The surface that this nanobody covers on its target, a 2Fe-2S ferredoxin-type domain-containing protein from Myxococcota, is assembled from loops, short helical stretches and part of a strand. It is largely acidic, with prolines and small hydrophobic side chains set among the carboxylates, along with an arginine and a lysine. All structures and outcomes described here are computational predictions, and none has been tested in the laboratory.

The target sequence is: MPTVTFESADGSIKKTVDAPKGGSLADLCDDHEAPIPFSCRSASCATCHIEVLEGAEALLPPEDEELDVLEAIDAAPPRFRLACCAKMKAGAATVRVRAQNDY

The starting nanobody is: QVQLQESGGGLVQPGGSLRLSCIASGRTSDIITMGWFRQVPGKERTFVSGIFWDDGSTYYVNSVKGRFTISRDRAKNTVYLQMNSLKPEDTAVYYCAAMLRGEYEDYWGQGTQVTVSS

In silico complex, binder last:
Amino acid sequence: MPTVTFESADGSIKKTVDAPKGGSLADLCDDHEAPIPFSCRSASCATCHIEVLEGAEALLPPEDEELDVLEAIDAAPPRFRLACCAKMKAGAATVRVRAQNDY
Amino acid sequence: QVQLQESGGGLVQPGGSLRLSCIASGRTSDIITMGWFRQVPGKERTFVSGIFWDDGSTYYVNSVKGRFTISRDRAKNTVYLQMNSLKPEDTAVYYCAAMLRGEYEDYWGQGTQVTVSS
């Protein structure tokens, strides 16, 4: 069963959700009140900046807009991603991510 | 523990081509991704390109898209960077990097110099 664990920036809050269809991390956060902050939701800011602690290969490669934002904050994929852009590959395994920002 | 050794750097004229290689040895079965960073003196290393080891999917910083191609040979534990249409702004030390499953630190090679100058 594919799962995603979302952790708050200080690691004090952890939310693990089942993701049987995979999909967008932003949608999973919305559906399950995960502790990842969002602002723009369109790869125009870095509020949803996350570190991928496990399963980096289970996420689709970053696209141009995400790469531009990551480059601007000196964060290299695949360890660092934007949760608003990150999507799970088909047949993905366990993913665990940690927010780099707090609200 | 993984050791990375780059090769293939050199001096080339603008518009020229180079092919970098990086051989991984040691605990290579845990490699998730390999890639290339570059560093200009006095600045931090910046990401250039990466490749996921199992499925071969690739990603590139926009400044090199269409000019650089990353590839891998899993049997040889080697990643390549084909650099075409080189520009003076590509001048840097290029570092091979590897990310291993369960590791929070990346592994780095010692770097290979690429100089693009007329």
């Amino acid at each position: 069963m594919p799962t995603v664990t979302f952790e708050s920036a200080d690691g004090s809050i952890k939310k693990t959700v089942d993701a049987p269809k995979g999909g967008s991390l932003a949608d999973l956060c919305d559906d399950h009140e995960a502790p990842i902050p969002f602002s723009c939701r369109s790869a125009s800011c870095a509020t949803c900046h996350i570190e991928v602690l496990e399963g980096a290969e289970a996420l689709l490669p970053p696209e141009d807009e995400e790469l531009d934002v990551l480059e601007a904050i000196d964060a290299a994929p695949p360890r660092f991603r934007l949760a608003c852009c990150a999507k799970m590959k088909a047949g993905a395994a366990t993913v665990r991510v940690r927010a780099q920002n707090d609200y | 523990q993984v050791q990375l050794q780059e090769s293939g750097g050199g001096l080339v004229q603008p518009g020229g081509s180079l092919r970098l290689s990086c051989i991984a040895s040691g605990r290579t079965s845990d490699i998730i991704t390999m890639g290339w960073f570059r560093q200009v003196p006095g600045k931090e290393r910046t990401f250039v390109s990466g490749i996921f080891w199992d499925d071969g999917s690739t990603y590139y910083v926009n400044s090199v898209k269409g000019r650089f191609t990353i590839s891998r040979d899993r049997a040889k534990n080697t990643v390549y960077l084909q650099m075409n249409s080189l520009k003076p702004e590509d001048t840097a030390v290029y570092y091979c990097a590897a990310m291993l499953r369960g590791e929070y630190e990346d592994y780095w090679g010692q770097g290979t110099q690429v100089t693009v100058s007329s």

Residues are numbered sequentially along each chain, not by an antibody scheme. Each round modifies the best design so far, called the reference, and is judged against it.

The first round changes M to A at position 99 and E to D at position 105, both in the binder's CDR3. M99 rests against the target's P78 and R79, while E105 only grazes R79. The pair is expected to hurt badly, and the variant cannot be placed reliably on the target. Losing methionine's long nonpolar chain is a plausible cause, although the substitutions cannot be separated.

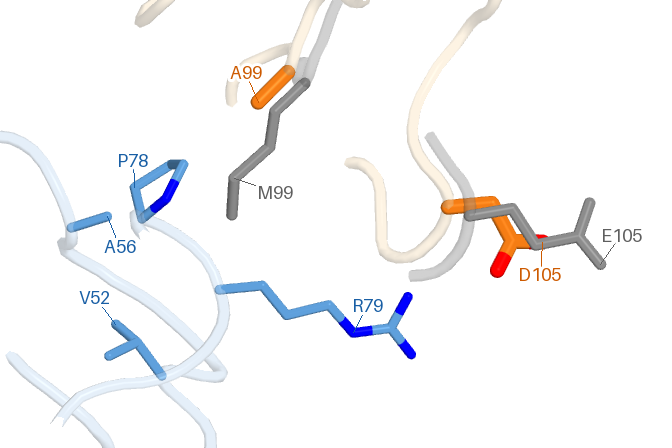
M to A at 99 and E to D at 105 near target P78 and R79, with old side chains gray, new ones orange and target residues blue. Only one of the repeated predictions is pictured each time, with dashes for its possible hydrogen bonds; the text counts only contacts that most of the models share.

The next round again substitutes M to A at position 99, now with Y to S at position 104. This CDR3 tyrosine lies against target L53 and makes a backbone hydrogen bond to R79. The variant comes out far behind in the prediction, again without a dependable binding mode. Suspicion falls on the shared alanine, but removing an aromatic ring could also contribute.

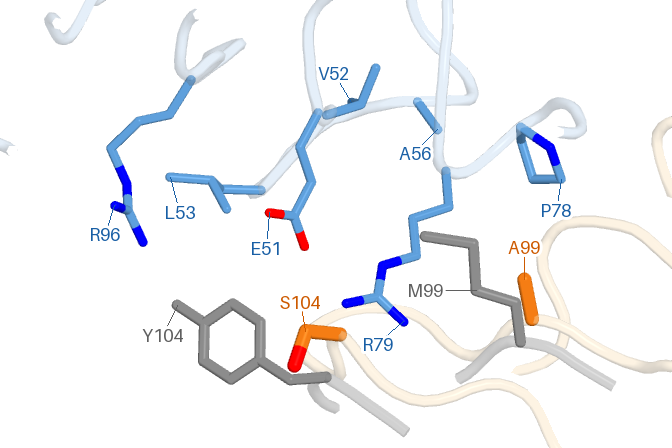
Y to S at 104 and M to A at 99, with target L53, P78 and R79.

In CDR2, F to H at position 52 alters a ring that contacts the target's E57, P61 and P78. This is expected to hurt, and the complex becomes uncertain. Prolines offer nonpolar faces that suit a phenyl ring, and the smaller, more polar imidazole probably covers them less well.

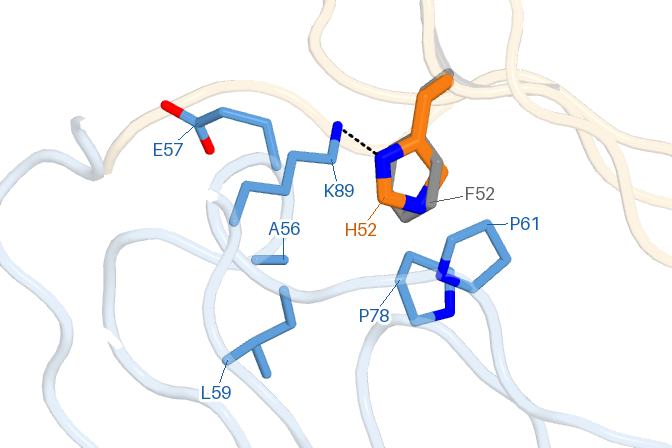
F to H at 52, with target E57, P61 and P78.

Also in CDR2, Y to N at position 59 replaces a side chain lying across target P61, P62 and P77. The prediction puts this variant far behind and settles on no clear arrangement of the chains. A short amide presumably cannot span the proline cluster as an aromatic ring does.

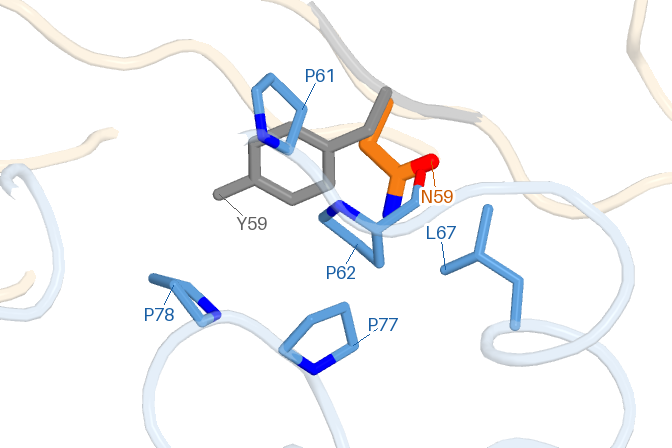
Y to N at 59, laid onto the reference pose, with target P61, P62 and P77.

Y to S at position 104 is then tested alone, removing the ring beside target L53. It comes out ahead in the prediction and becomes the reference. Serine keeps the backbone hydrogen bond to R79, and binder M99 now also reaches target A56, perhaps because a smaller neighbour lets CDR3 settle differently. In hindsight, alanine at 99 is the likely liability in the second round.

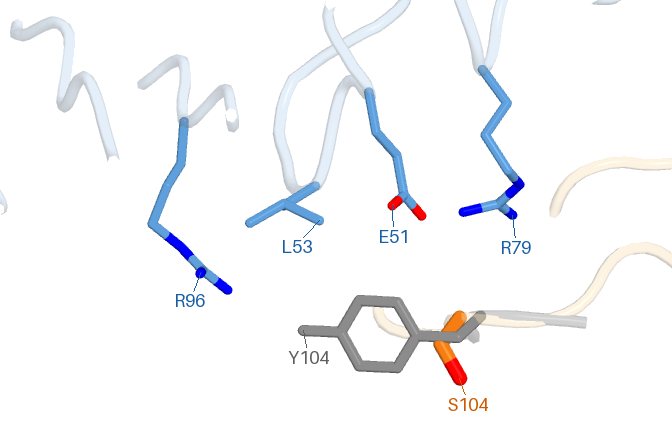
Y to S at 104, with target L53 and R79.

The following round combines F to R at position 52 with D to S at position 55. Binder F52 sits against target E57, P61 and P78, and binder D55, also in CDR2, forms a salt bridge with target K89. Together they are expected to hurt severely, and no trustworthy pose emerges. Arginine might seem suited to an acidic surface, but this variant gives up both a ring against the prolines and a charge pair, and either loss could matter.

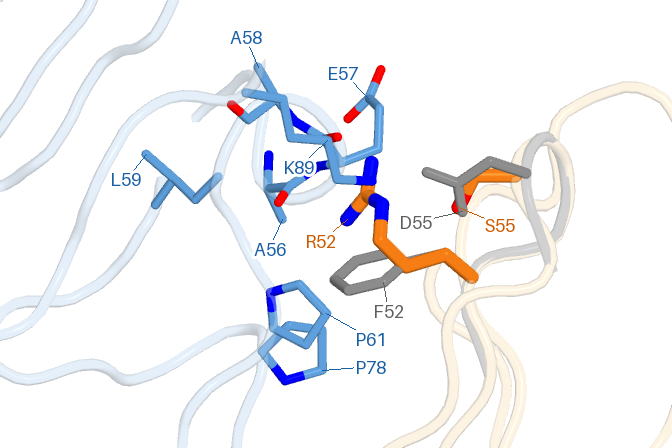
F to R at 52 and D to S at 55, laid onto the reference pose, with target E57, P61, P78 and K89.

Next come T to H at position 33, in CDR1, and E to Y at position 103, in CDR3. The threonine touches target P78, and the glutamate makes a backbone hydrogen bond to R79. The pair is expected to help, and both substitutions are carried forward. The new residues keep these contacts, while binder Y59 extends to target L67. Histidine may cover the proline better, and tyrosine removes a negative charge near an acidic surface, but neither can be credited individually.

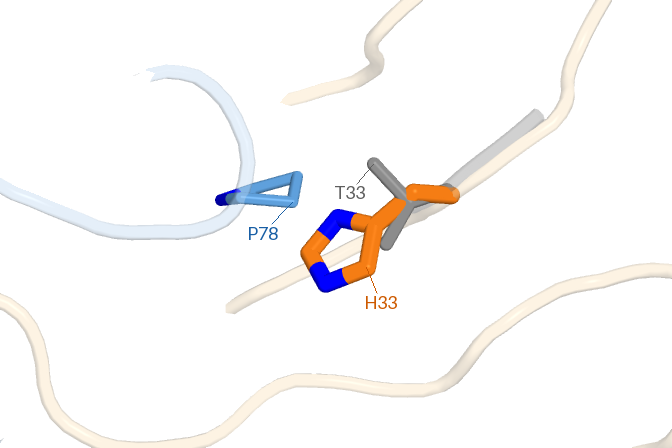
T to H at 33, with target P78.

E to Y at position 105 then replaces the CDR3 glutamate that brushes target R79. This comes out far behind in the prediction. The tyrosine makes only glancing contact with target P77 and P78, binder F47 loses its contact with L67, and binder S104 loses its backbone bond to R79. The framework's E44 also lies close to the like-charged target D74. The bulky ring seems to disturb the fit while adding little of its own.

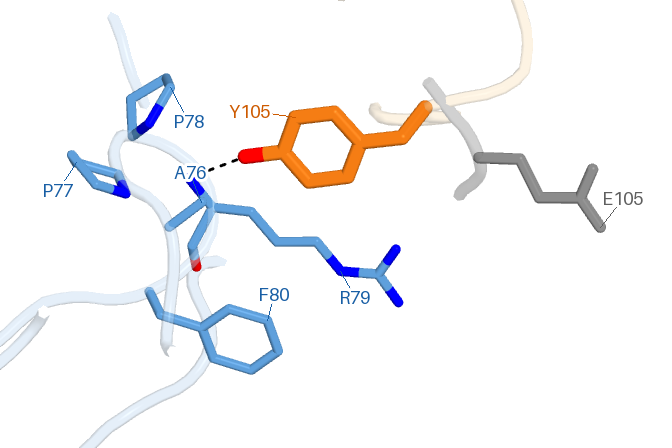
E to Y at 105, with target P77, P78 and R79.

In CDR1, I to V at position 32 trims a methylene group from a side chain resting on target E57. The variant comes out ahead in the prediction and is the new reference. Valine still touches E57, and the main differences lie in CDR3. Although binder S104 gives up its backbone bond to R79, Y103 now lies against target L53 and E54 and hydrogen-bonds to the backbone of G55. The smaller residue may make room for this tyrosine to settle.

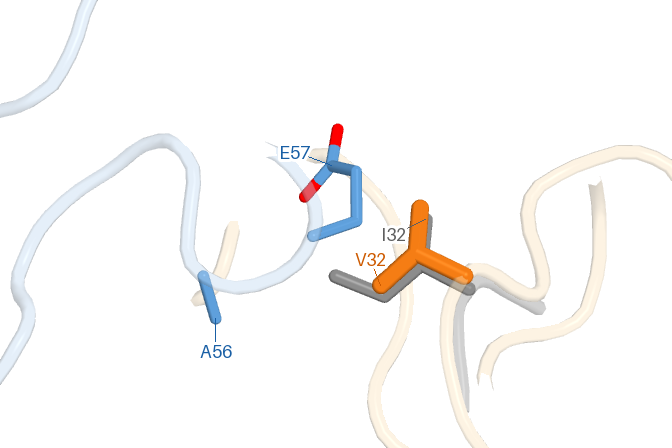
I to V at 32, with target A56 and E57.

M to W at position 99 enlarges the residue lodged against target A56, P78 and R79. It is expected to hurt greatly, leaving the binder's placement unresolved. A rigid indole is probably too bulky for a space that flexible methionine can follow.

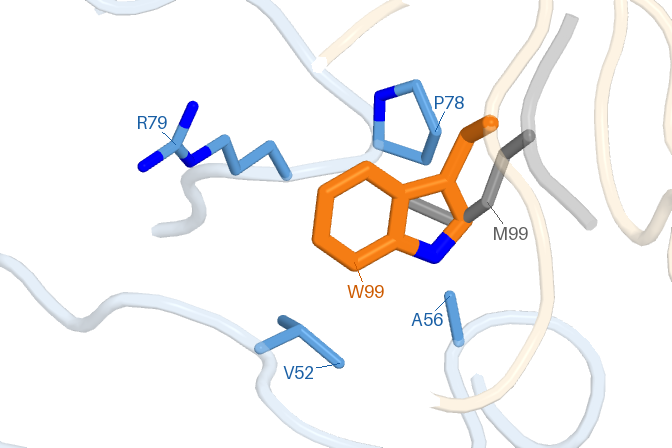
M to W at 99, with target A56, P78 and R79.

Y to L at position 103 replaces a ring that now runs along target L53, E54, G55 and E57, with hydrogen bonds to E57 and the G55 backbone and a main-chain bond to R79. Leucine comes out behind in the prediction. Only the bond to R79 survives, which suggests that a hydrophobic side chain alone is insufficient on this polar patch.

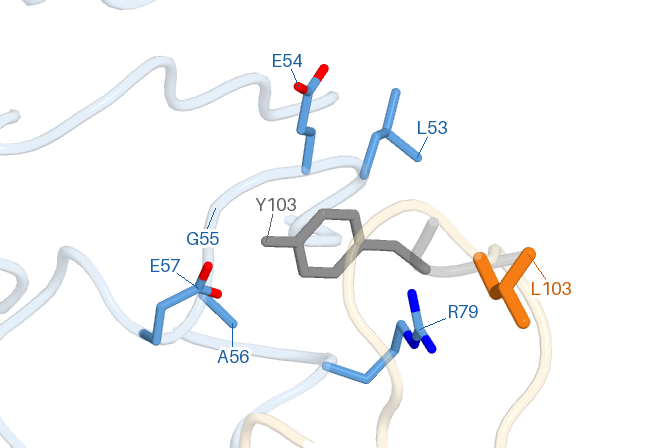
Y to L at 103, with target L53, E54, G55, E57 and R79.

The next variant carries Y to F at position 59 and Y to R at position 103. The first tyrosine covers target P61, P62, L67 and P77, and the second lines the stretch from L53 to E57. This combination is expected to hurt. F59 retains its predecessor's contacts and adds P78, whereas R103 keeps only the backbone bond to R79. Binder S104 regains its own bond to R79, and F47 leaves target L67. The contacts point to position 103 as the likelier cause, though neither substitution is isolated.

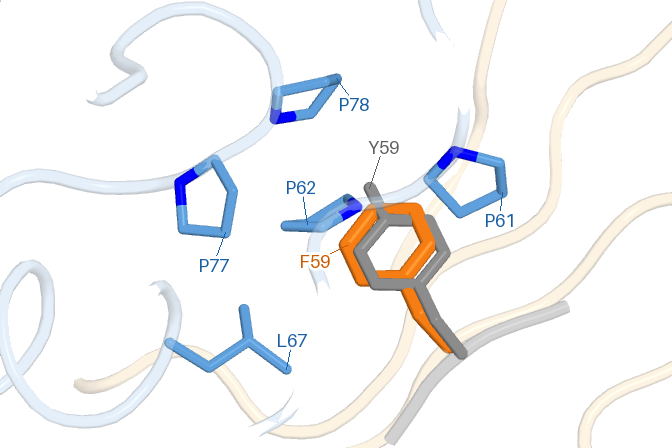
Y to F at 59, with target P61, P62, L67, P77 and P78.

F to D at position 52 and M to I at position 99 change two residues that meet target P78, the former also touching E57 and P61, the latter A56 and R79. The result falls far behind in the prediction, with no reliable complex. Aspartate would bring a negative charge near E57 in place of a nonpolar ring, and branched isoleucine may fit poorly where methionine lay. Either could account for the decline.

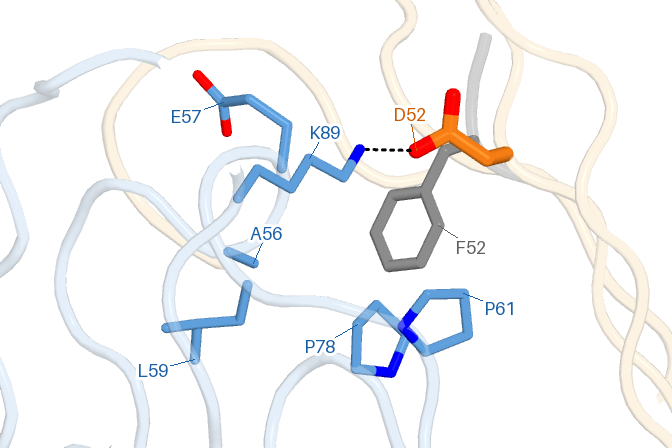
F to D at 52, with target E57, P61 and P78.

Y to F at position 103 removes only the hydroxyl from the ring lying along target L53 to E57. The substitution is expected to hurt. Phenylalanine keeps the backbone bond to R79 but loses the ring contacts as well as the side-chain hydrogen bonds, and a new salt bridge from binder R101 to target E57 does not compensate. The hydroxyl therefore appears to hold the ring in place.

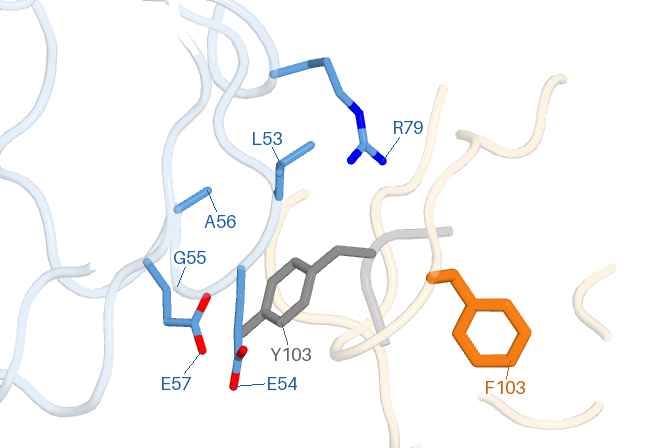
Y to F at 103, with target L53, E54, G55, E57 and R79.

H to D at position 33 exchanges the CDR1 ring resting on target P78 for a carboxylate. The prediction places it far behind. Aspartate still touches P78, but binder Y59 loses target L67 and Y103 loses G55, while F47 and F52 pick up A76 and A56 respectively. The interface seems to shift, possibly because a small acidic side chain is a poor partner for a proline on an acidic surface.

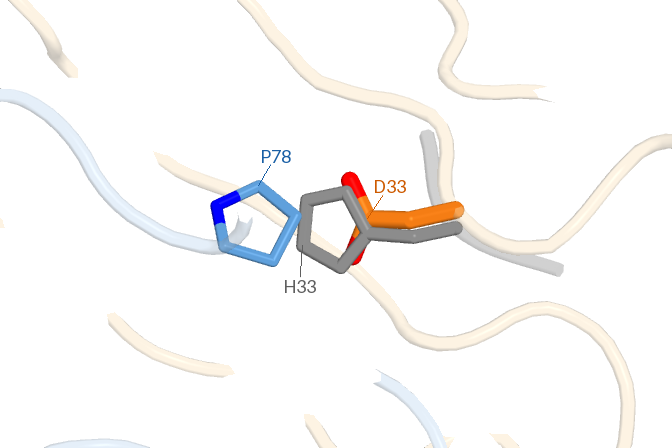
H to D at 33, with target P78.

Within CDR3, M to A at position 99 is now paired with Y to E at position 103, altering the residues that cover target A56, P78 and R79 and the stretch from L53 to E57. A large setback is expected. Alanine scarcely reaches P78, glutamate makes no lasting contact, and binder D106 loses its salt bridge to R79. Binder F47 gains target A76 and S104 gains L53, but the loop has probably lost too much of its hold, and glutamate may be repelled by nearby acids.

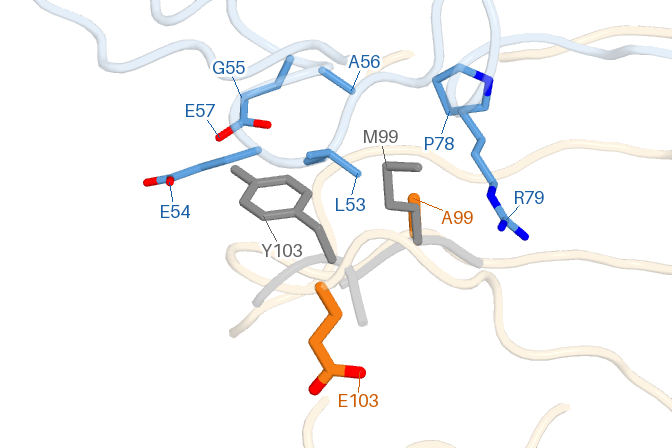
Y to E at 103 and M to A at 99, with target L53, E54, E57, P78 and R79.

Another round introduces Y to P at position 59, over the target's prolines and L67, and D to M at position 106, where the CDR3 aspartate pairs with target R79. These are expected to hurt heavily, and the modelled pose is too uncertain to interpret. Proline removes the aromatic ring and may distort the backbone, while methionine cannot form the salt bridge. Their separate effects are unknown.

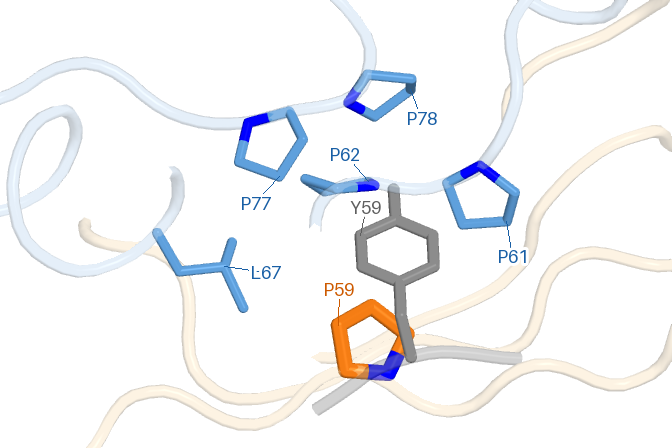
Y to P at 59, with target P61, P62, L67 and P77.

H to A at position 33 accompanies S to N at position 104. The histidine lies on target P78, and the serine only skims R79. This variant comes out far behind in the prediction. Alanine still touches P78, and asparagine has no stable partner. Binder F47 and Y59 both lose target L67, while F47 gains A76, F52 gains A56 and R101 pairs with E57. The shift resembles that seen with aspartate at 33, which suggests, without isolating the cause, that histidine's bulk helps orient the binder.

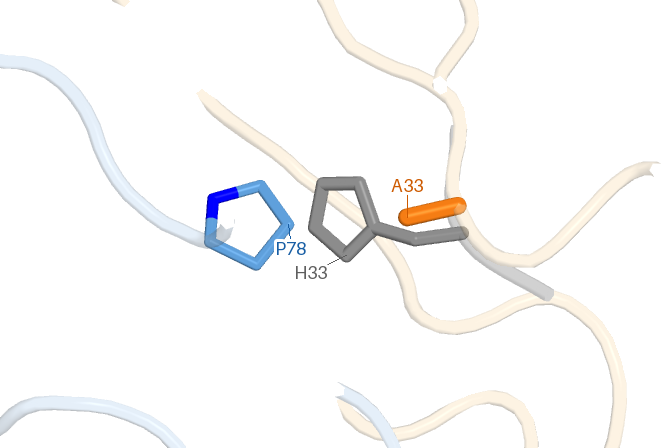
H to A at 33, with target P78.

D to Q at position 55 neutralizes the CDR2 residue that forms a salt bridge with target K89. It is expected to hurt. Glutamine hydrogen-bonds to K89, probably a weaker attraction than the charge pair. Binder Y103 also loses target L53, E54 and its bond to the G55 backbone, an indirect effect that the contacts do not explain.

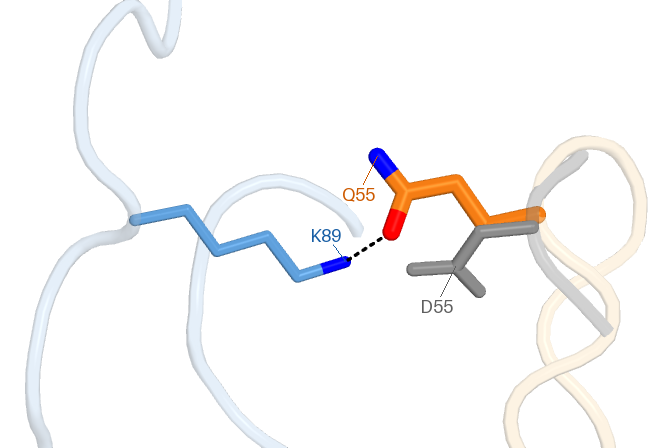
D to Q at 55, with target K89.

The best design overall thus carries I to V at position 32, T to H at position 33, E to Y at position 103 and Y to S at position 104. It comes out far ahead of the starting nanobody in the prediction, with a confidently modelled interface.

Its sequence is: QVQLQESGGGLVQPGGSLRLSCIASGRTSDIVHMGWFRQVPGKERTFVSGIFWDDGSTYYVNSVKGRFTISRDRAKNTVYLQMNSLKPEDTAVYYCAAMLRGYSEDYWGQGTQVTVSS

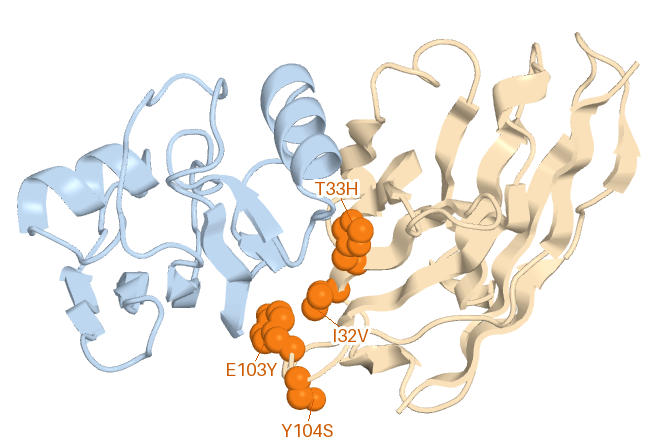
The final complex, with the target pale blue, the binder pale orange and side chains that differ from the start as orange spheres.

The predictions favor a binder that covers the target's P61, P62, P77 and P78 with rings: phenylalanine at binder position 52, an aromatic residue at 59 and histidine at 33, with flexible methionine at 99 against target A56, P78 and R79. They favor tyrosine at 103, whose hydroxyl appears to secure it along target L53 to E57, together with the smaller valine at 32 and serine at 104. Around this core, the binder's aspartate at 55 pairs with target K89 and its aspartate at 106 with R79, though only the former is tested alone. In the framework, which is never varied, F37 and F47 cover target A76, L67 and P77, while N62 and K65 engage D68 and D64.

The substitutions to avoid, on the same computed evidence, are those that put polar or charged groups in place of the rings at 52 and 59, shrink or acidify position 33, make position 99 much smaller or larger, add a bulky ring at 105, remove the charge at 55, or replace the tyrosine at 103, even with phenylalanine.